A lone arginine, the only positively charged residue in the site, rises from a helix lined with leucines and alanines, near a loop and a run of glutamines. The target is an IS110-like transposase N-terminal domain-containing protein from Cytophagales, possibly just one domain of it, and the binder is a 63-residue minibinder.

Target sequence: MSITTLLKYVVGIDIAKDSFVACFGSLDAHQRVRSSKPATFANDLPGFAALLRWVTAQCTATAPLWFVVEATGVYYEELAYFLADQQQQLSVLLPNKVKHFAQSTEQKSKTDQLDARLLCRLGLERALPAWAPPTPALRRLRVLERERQVPPSRGHG

Starting binder: DEEDRAFIRFLELMNELAETRPDLTDEEAVEEFKKIRKEAKLKGSMQNYLNFFMRFWRFAKAQ

Computed backbone of the complex, before any changes:
């Protein structure tokens, strides 16, 4: 009888404006990779909770867990802050880095499901740096800058 | 939905525990986890939620 040690879990996440696609994968001591069928979640607090419930149901061992997202615009930020607040390990990758990895694997087509699987694979194959949220001051500057550029107006008179 | 709200409540309670009781041993934290799970009315595998909680707890204490 043999016992296979699980080394880590990874969740690859491809973010869009109103939703995101997640792929759950694992790596064992024999270098075997298993991955889930991708799932789609709303890009809001209920969707973040649903994501964590979905992940929790699949993490049946105590191995480390990493989240990997691609920074497509600013839409990843709320999820990233939520994960950081929940003490989850997260890496945020620039599209340039994901593109280079895809090229090394000869990945040519890009869909949300393929991108989440690619990010999951990247996290399973590489050690990635942890993402740290910006300081409170930097977050306030980004919010104020966004509001100054396109402020809403109620007095069109 | 009801299960998402219960899980959000669970997250709130475990974060509160980490903030207010960083002194707890892992064994004491497990006992607090059981109370939190019941209070939030969390359904599903106790073991899976315990694994999630302990992963959270270890990182919160290591910081």
């Amino acid at each position: 009888m043999s016992i296979t040690t699980l080394l880590k879990y990874v969740v690859g996440i491809d973010i869009a404006k109103d939703s995101f696609v997640a792929c759950f994968g694992s790596l064992d001591a024999h270098q075997r990779v298993r991955s889930s069928k991708p799932a789609t979640f709303a890009n809001d607090l209920p969707g973040f909770a649903a994501l964590l419930r979905w992940v929790t149901a699949q993490c049946t061992a105590t191995a480390p867990l990493w989240f990997v997202v691609e920074a497509t615009g600013v839409y990843y930020e709320e999820l990233a802050y939520f994960l950081a607040d929940q003490q989850q390990q997260l890496s945020v990758l620039l599209p340039n880095k994901v593109k280079h990895f895809a090229q090394s694997t000869e990945q040519k087509s890009k869909t949300d499901q393929l991108d989440a699987r690619l990010l999951c694979r990247l996290g399973l194959e590489r050690a990635l740096p942890a993402w740290a949220p910006p300081t409170p001051a930097l977050r306030r500057l980004r919010v104020l800058e966004r509001e100054r550029q396109v402020p809403p107006s109620r007095g069109h008179g | 939905d009801e299960e998402d709200r219960a899980f959000i409540r669970f997250l709130e309670l475990m974060n509160e525990l980490a903030e207010t009781r960083p002194d707890l041993t892992d064994e004491e934290a497990v006992e607090e986890f059981k109370k939190i799970r019941k209070e939030a009315k969390l359904k599903g595998s106790m073991q899976n939620y315990l694994n999630f909680f302990m992963r959270f707890w270890r990182f919160a204490k290591a910081q």

All structures and binding outcomes here come from computation, and none has been measured. The binder's first helix lies over that arginine, the target's Arg53, and the neighbouring Leu45, Ala49 and Leu52. Its third helix runs from the target's Thr56 past the loop to Gln86, Gln87 and Gln89. Every substitution is in the binder, and each mutant is compared with the working design, the best so far.

Problem: What does changing alanine 60 to serine do, near the end of the third helix?

Solution: Predicted binding is about the same. Serine rests against the target's Gln87 as alanine does, and its hydroxyl finds no hydrogen bond across the interface. Either small side chain seems to fit, and the working design keeps alanine.

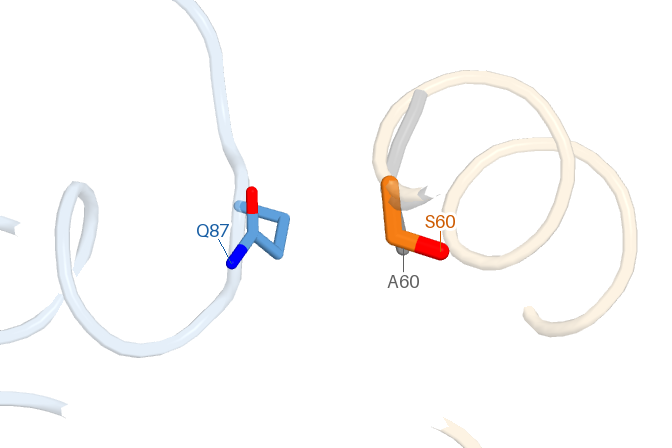
Alanine 60 to serine beside Gln87, with the old binder laid onto the new pose; the old side chain is gray, the new one orange and the target's residues blue. Only one of the repeated predictions is pictured each time, with dashes for its possible hydrogen bonds; the text counts only contacts that most of the models share.

Problem: How does a mutant with leucine 11 to phenylalanine and arginine 55 to methionine fare?

Solution: The modelled interaction gets weaker, and neither substitution is kept. Phe11 still meets the target's Leu52 and Gln86 but loses leucine's contact with Phe82. Met55 lies against the target's Tyr9, Cys59, Thr62, Ala63 and Leu65, yet cannot reproduce arginine's hydrogen bonds to the backbone of Ala61 and Ala63. Broader packing may be a poor trade for those bonds, though either change could be responsible.

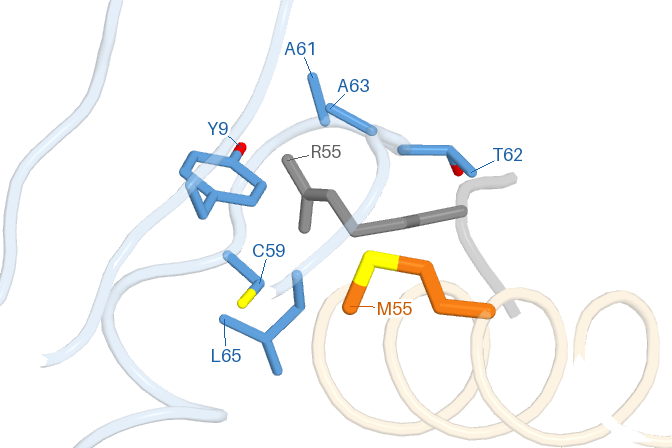
Arginine 55 to methionine, with the target's Tyr9, Cys59, Ala61, Thr62, Ala63 and Leu65.

Problem: What follows from phenylalanine 7 to leucine together with asparagine 48 to isoleucine?

Solution: The pair is expected to hurt badly, and the binder can no longer be placed reliably. In the working design, which stays, Phe7 covers the target's Ala49, Leu52 and Arg53, while Asn48 hydrogen-bonds to the backbone of Thr56 and Ala57. Leucine offers less surface and isoleucine has no polar group, so both helices may lose their footing.

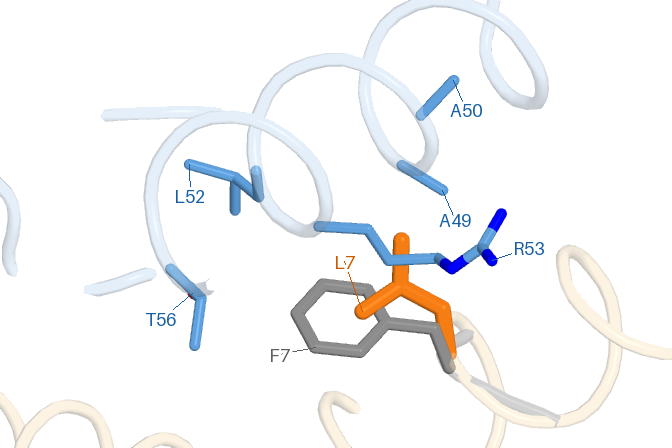
Phenylalanine 7 to leucine, laid onto the earlier pose near the target's Ala49, Leu52 and Arg53.

Problem: And phenylalanine 7 to isoleucine with phenylalanine 59 to tyrosine?

Solution: This mutant is predicted to bind far more weakly and is dropped. Isoleucine branches close to the backbone and may fit poorly over the target's Leu52, while tyrosine adds a hydroxyl to a ring that lies against the target's Gln87 and Gln89. With no trustworthy pose, the cause stays uncertain.

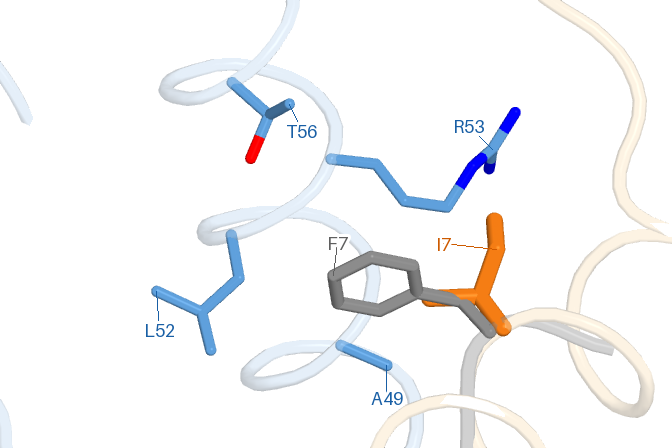
Phenylalanine 7 to isoleucine, laid onto the earlier pose near the target's Ala49, Leu52 and Arg53.

Problem: What happens with phenylalanine 59 to arginine?

Solution: The modelled interface improves greatly. Arginine preserves the ring's contacts with the target's Gln87 and Gln89 and adds hydrogen bonds to the Gln87 backbone and to Gln89. This polar patch seems to suit a long side chain that can both lie along the glutamines and donate hydrogen bonds to them. Arg59 joins the working design.

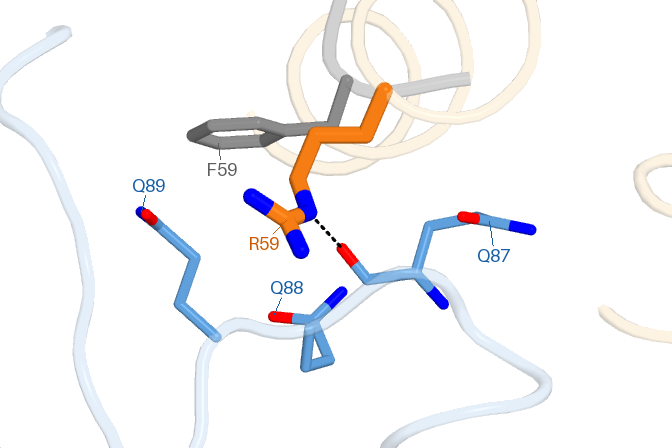
Phenylalanine 59 to arginine beside the target's Gln87, Gln88 and Gln89.

Problem: What is the effect of asparagine 15 to tryptophan plus arginine 59 to histidine?

Solution: Together they are predicted to weaken binding sharply. Trp15 gives up asparagine's hydrogen bond to the target's Gln86, instead bonding to the Asp85 backbone and touching Arg140. The shorter His59 holds the target's Gln87 backbone but loses the bond to Gln89. Either lost glutamine bond could matter, and the working design is unchanged.

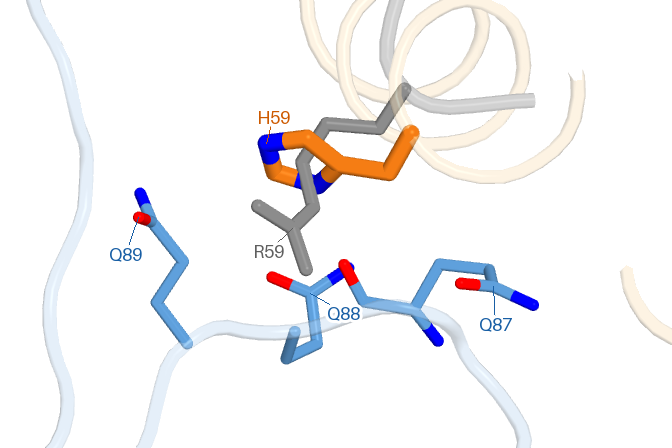
Arginine 59 to histidine beside the target's Gln87, Gln88 and Gln89.

Problem: How does the interface respond to arginine 55 to asparagine?

Solution: It deteriorates markedly in the model. Asparagine still bonds to the target's Ala63 backbone, but arginine's bond to Ala61 and its contact with Leu65 disappear. A new hydrogen bond from the binder's Asn51 to the target's Thr62 does not compensate. Polarity alone appears insufficient here without arginine's reach, so Arg55 stays.

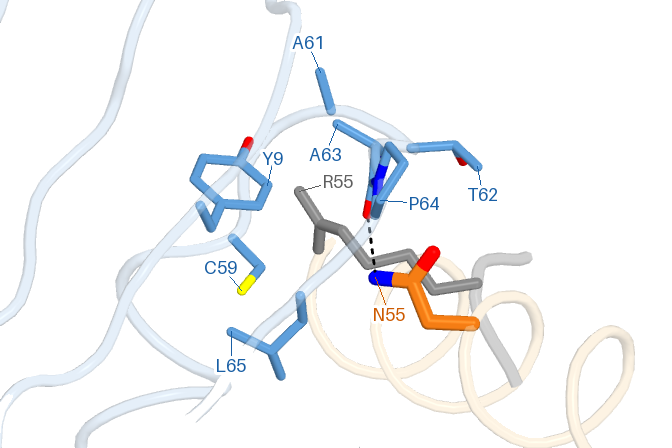
Arginine 55 to asparagine, with the target's Ala61, Thr62, Ala63 and Leu65.

Problem: What about asparagine 15 to glutamine combined with arginine 55 to lysine?

Solution: The modelled interaction gets much weaker, and the mutant is set aside. Gln15 bonds to the target's Asp85 backbone in place of Gln86. Lys55 only grazes the target's Ala63 and Leu65, without arginine's backbone bonds, and the binder's Arg59 loses its bond to the target's Gln89. Both substitutions look conservative, yet several polar contacts are disrupted at once.

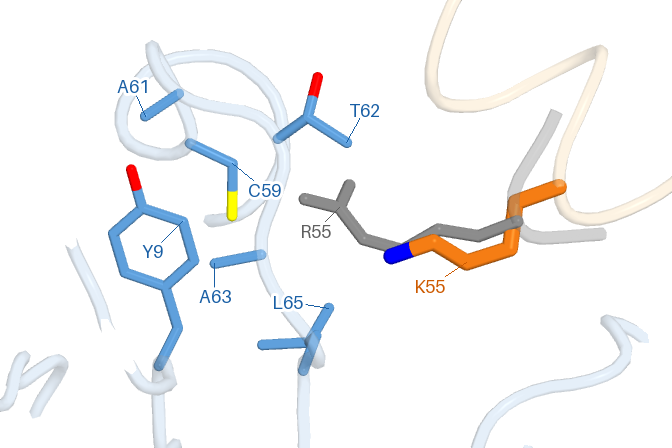
Arginine 55 to lysine, with the target's Ala61, Thr62, Ala63 and Leu65.

Problem: Where do phenylalanine 7 to tyrosine and phenylalanine 52 to serine lead?

Solution: They are expected to hurt severely, leaving no dependable binding arrangement. Both original rings touch the target's Leu52. Serine removes most of one hydrophobic side chain and tyrosine adds a polar group to the other, which plausibly spoils the cover over that leucine. The working design retains both phenylalanines.

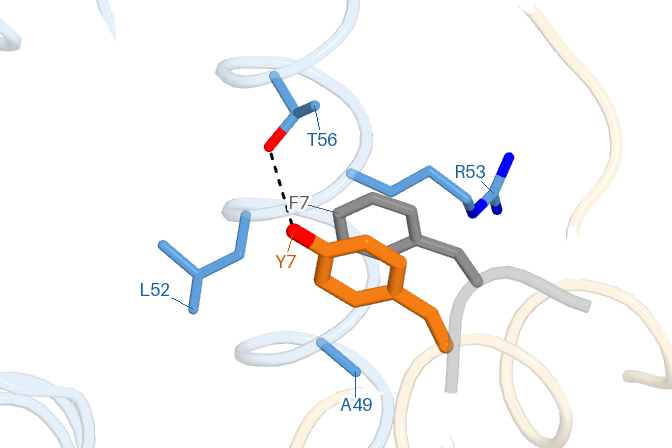
Phenylalanine 7 to tyrosine, with the target's Ala49, Leu52, Arg53 and Thr56.

Problem: What comes of tyrosine 49 to leucine, in the third helix?

Solution: The mutant is predicted to bind more tightly and becomes the working design. Leucine only brushes the target's Thr56, which tyrosine leans on. Meanwhile the binder's Glu3 and Leu11 gain contact with the target's Arg53 and Leu52 respectively, and its Phe7 loses the target's Ala49. The first helix may settle differently, but the contacts do not clearly explain the gain.

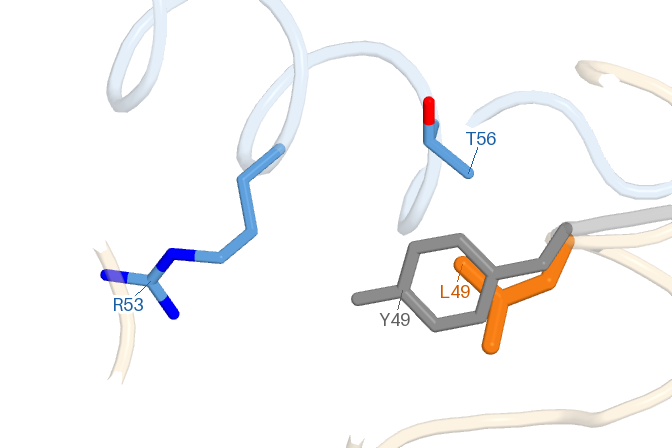
Tyrosine 49 to leucine near the target's Arg53 and Thr56.

Problem: How do glutamate 3 to arginine and phenylalanine 7 to isoleucine play out?

Solution: The modelled interface deteriorates drastically, with no credible placement of the binder, and both are discarded. Glu3 forms a salt bridge with the target's Arg53, so reversing its charge probably brings repulsion. Isoleucine also replaces the ring lying over the target's Leu52 and Arg53. It has appeared at this position in another poor mutant, but never alone, so its share is unknown.

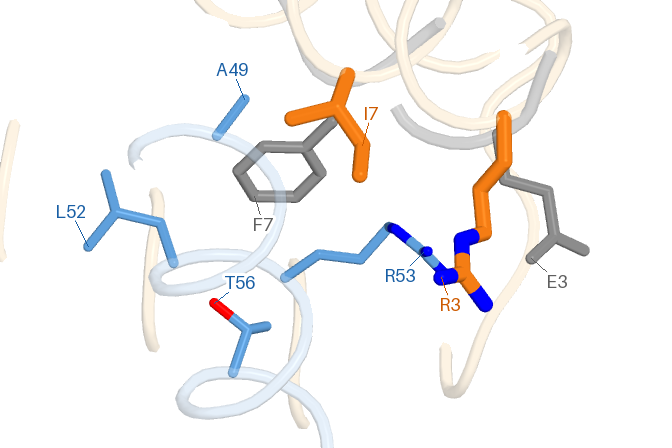
Glutamate 3 to arginine and phenylalanine 7 to isoleucine, laid onto the earlier pose near the target's Leu52 and Arg53.

Problem: What results from phenylalanine 7 to methionine with leucine 49 to tyrosine?

Solution: The combination is predicted to strengthen binding, and both enter the working design. Met7 touches the target's Ala49 as well as Leu52 and Arg53, and Tyr49 again leans on the target's Thr56. Because tyrosine is restored, only Met7 separates this mutant from the earlier working design that first carried Arg59, which points to methionine as the useful change. Its flexible, unbranched chain may follow the target helix more closely than a ring does.

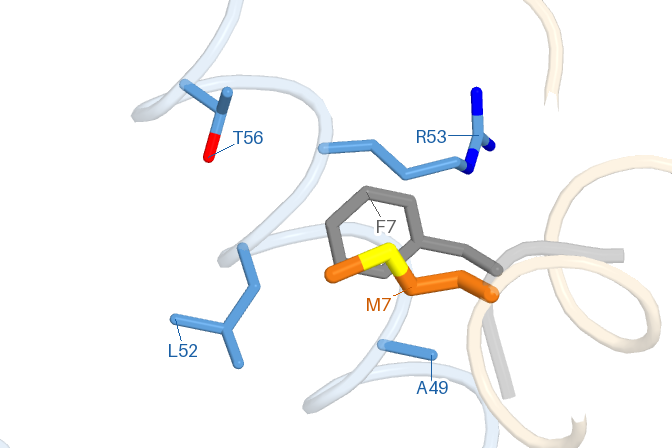
Phenylalanine 7 to methionine, with the target's Ala49, Leu52, Arg53 and Thr56.

Problem: What if asparagine 48 to phenylalanine is paired with phenylalanine 56 to glycine?

Solution: Predicted binding becomes far weaker, and the model finds no convincing complex. Phenylalanine cannot make asparagine's hydrogen bonds to the backbone of the target's Thr56 and Ala57. Glycine removes the ring resting on the target's Gln86 and Gln87 and may also loosen the binder's helix. Either could account for the loss, and neither is kept.

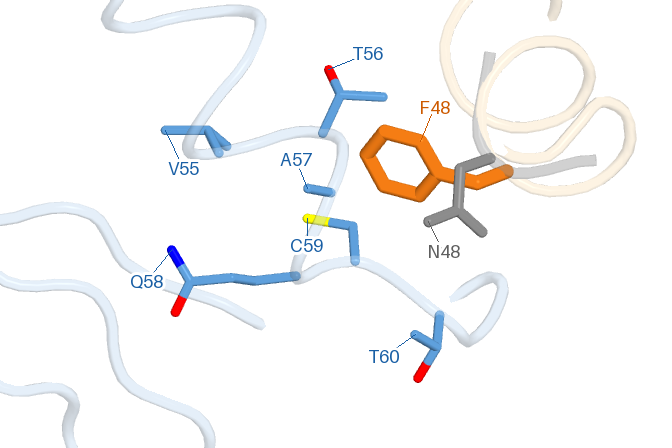
Asparagine 48 to phenylalanine, laid onto the earlier pose near the target's Thr56, Ala57 and Cys59.

Problem: What does asparagine 48 to glutamine do on its own?

Solution: The modelled interaction is essentially unchanged. Glutamine maintains the backbone bonds to the target's Thr56 and Ala57, adds one to Cys59, and lies against Ala57 instead of Thr56. An amide of either length seems to serve, and the extra bond brings no evident benefit. Asn48 remains.

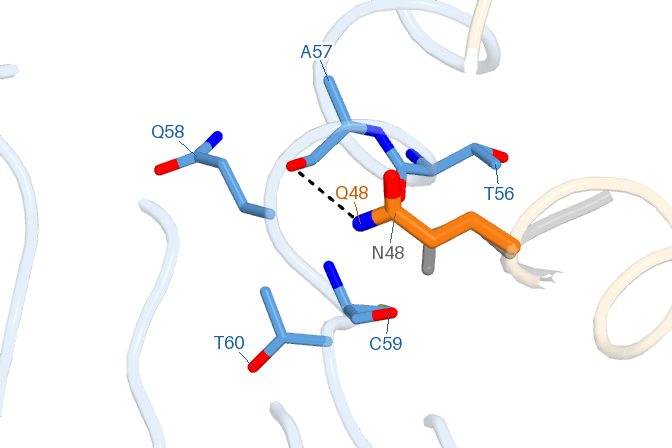
Asparagine 48 to glutamine, with the target's Thr56, Ala57, Gln58, Cys59 and Thr60.

Problem: How does methionine 7 to tryptophan compare?

Solution: It is expected to hurt. Tryptophan keeps methionine's partners, reaches the target's Thr56 and hydrogen-bonds to the Ala49 backbone. However, the binder's Asp4, Ile8 and Leu11 lose contact with the target's Ala50, Leu45 and Leu52 respectively. The bulky ring may displace the first helix, costing its neighbours more than it gains, so Met7 stays.

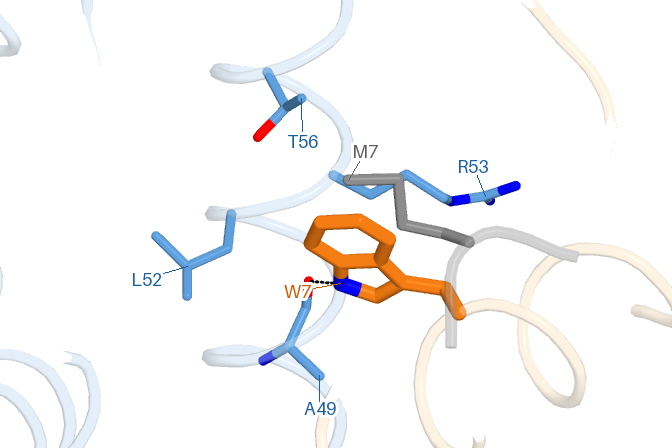
Methionine 7 to tryptophan, with the target's Ala49, Leu52, Arg53 and Thr56.

Problem: What changes with asparagine 51 to glutamine?

Solution: The modelled interface holds about level. Asparagine only skims the target's Ala61 and Thr62, whereas the longer glutamine hydrogen-bonds to Thr62. Such a bond may do little more than replace one to water, and the working design keeps Asn51.

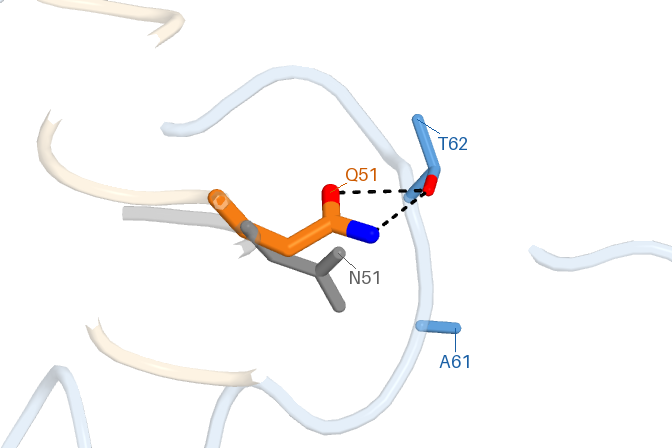
Asparagine 51 to glutamine beside the target's Ala61 and Thr62.

Problem: What does arginine 55 to lysine do by itself?

Solution: It is predicted to weaken binding greatly and is not adopted. Arginine bonds to the target's Ala63 backbone and lies against Leu65, while lysine finds no lasting partner. The binder moves to a different position, and its Ala60 leaves the target's Gln87. Since the charge is the same, arginine's flat, hydrogen-bonding guanidinium group is probably what matters.

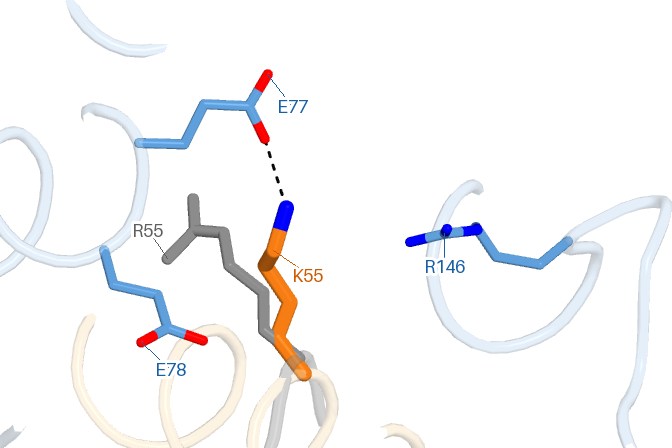
Arginine 55 to lysine, with the old binder laid onto the new pose near the target's Glu77, Glu78 and Arg146.

The best design overall carries phenylalanine 7 to methionine and phenylalanine 59 to arginine. It is predicted to bind far more tightly than the starting binder, and its interface is modelled with confidence.

Final binder: DEEDRAMIRFLELMNELAETRPDLTDEEAVEEFKKIRKEAKLKGSMQNYLNFFMRFWRRAKAQ

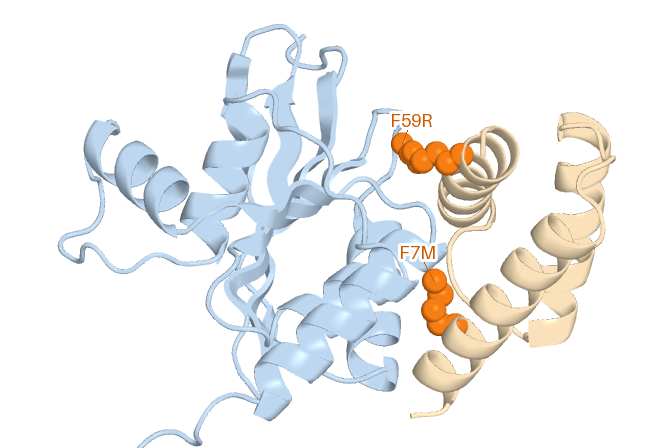
The final complex, with the target pale blue, the binder pale orange and the side chains that differ from the start as orange spheres.

The predictions favor a hydrophobic centre flanked by well-placed polar groups. The binder's Met7, Ile8, Leu11 and Phe52 cover the patch around the target's Ala49 and Leu52, with flexible methionine preferred at position 7 over phenylalanine or bulky tryptophan. Acidic Glu3 and Asp4 pair with the target's Arg53. Arginine is favored at binder position 55, for the target's loop backbone, and at 59, for its Gln87 and Gln89. An amide at binder position 48 serves the backbone of the target's Thr56 and Ala57, while the binder's Asn15 and Phe56 engage the target's Gln86. Positions 49, 51 and 60 of the binder show some latitude.

Above all, the predictions argue against shortening Arg55 or swapping it for lysine. On evidence from paired substitutions only, they also discourage branched residues at position 7, positive charge at 3, larger side chains at 15, hydrophobic ones at 48, and stripping the rings from 52 or 56. An added contact is not enough for a predicted gain, especially when it costs the neighbouring residues theirs.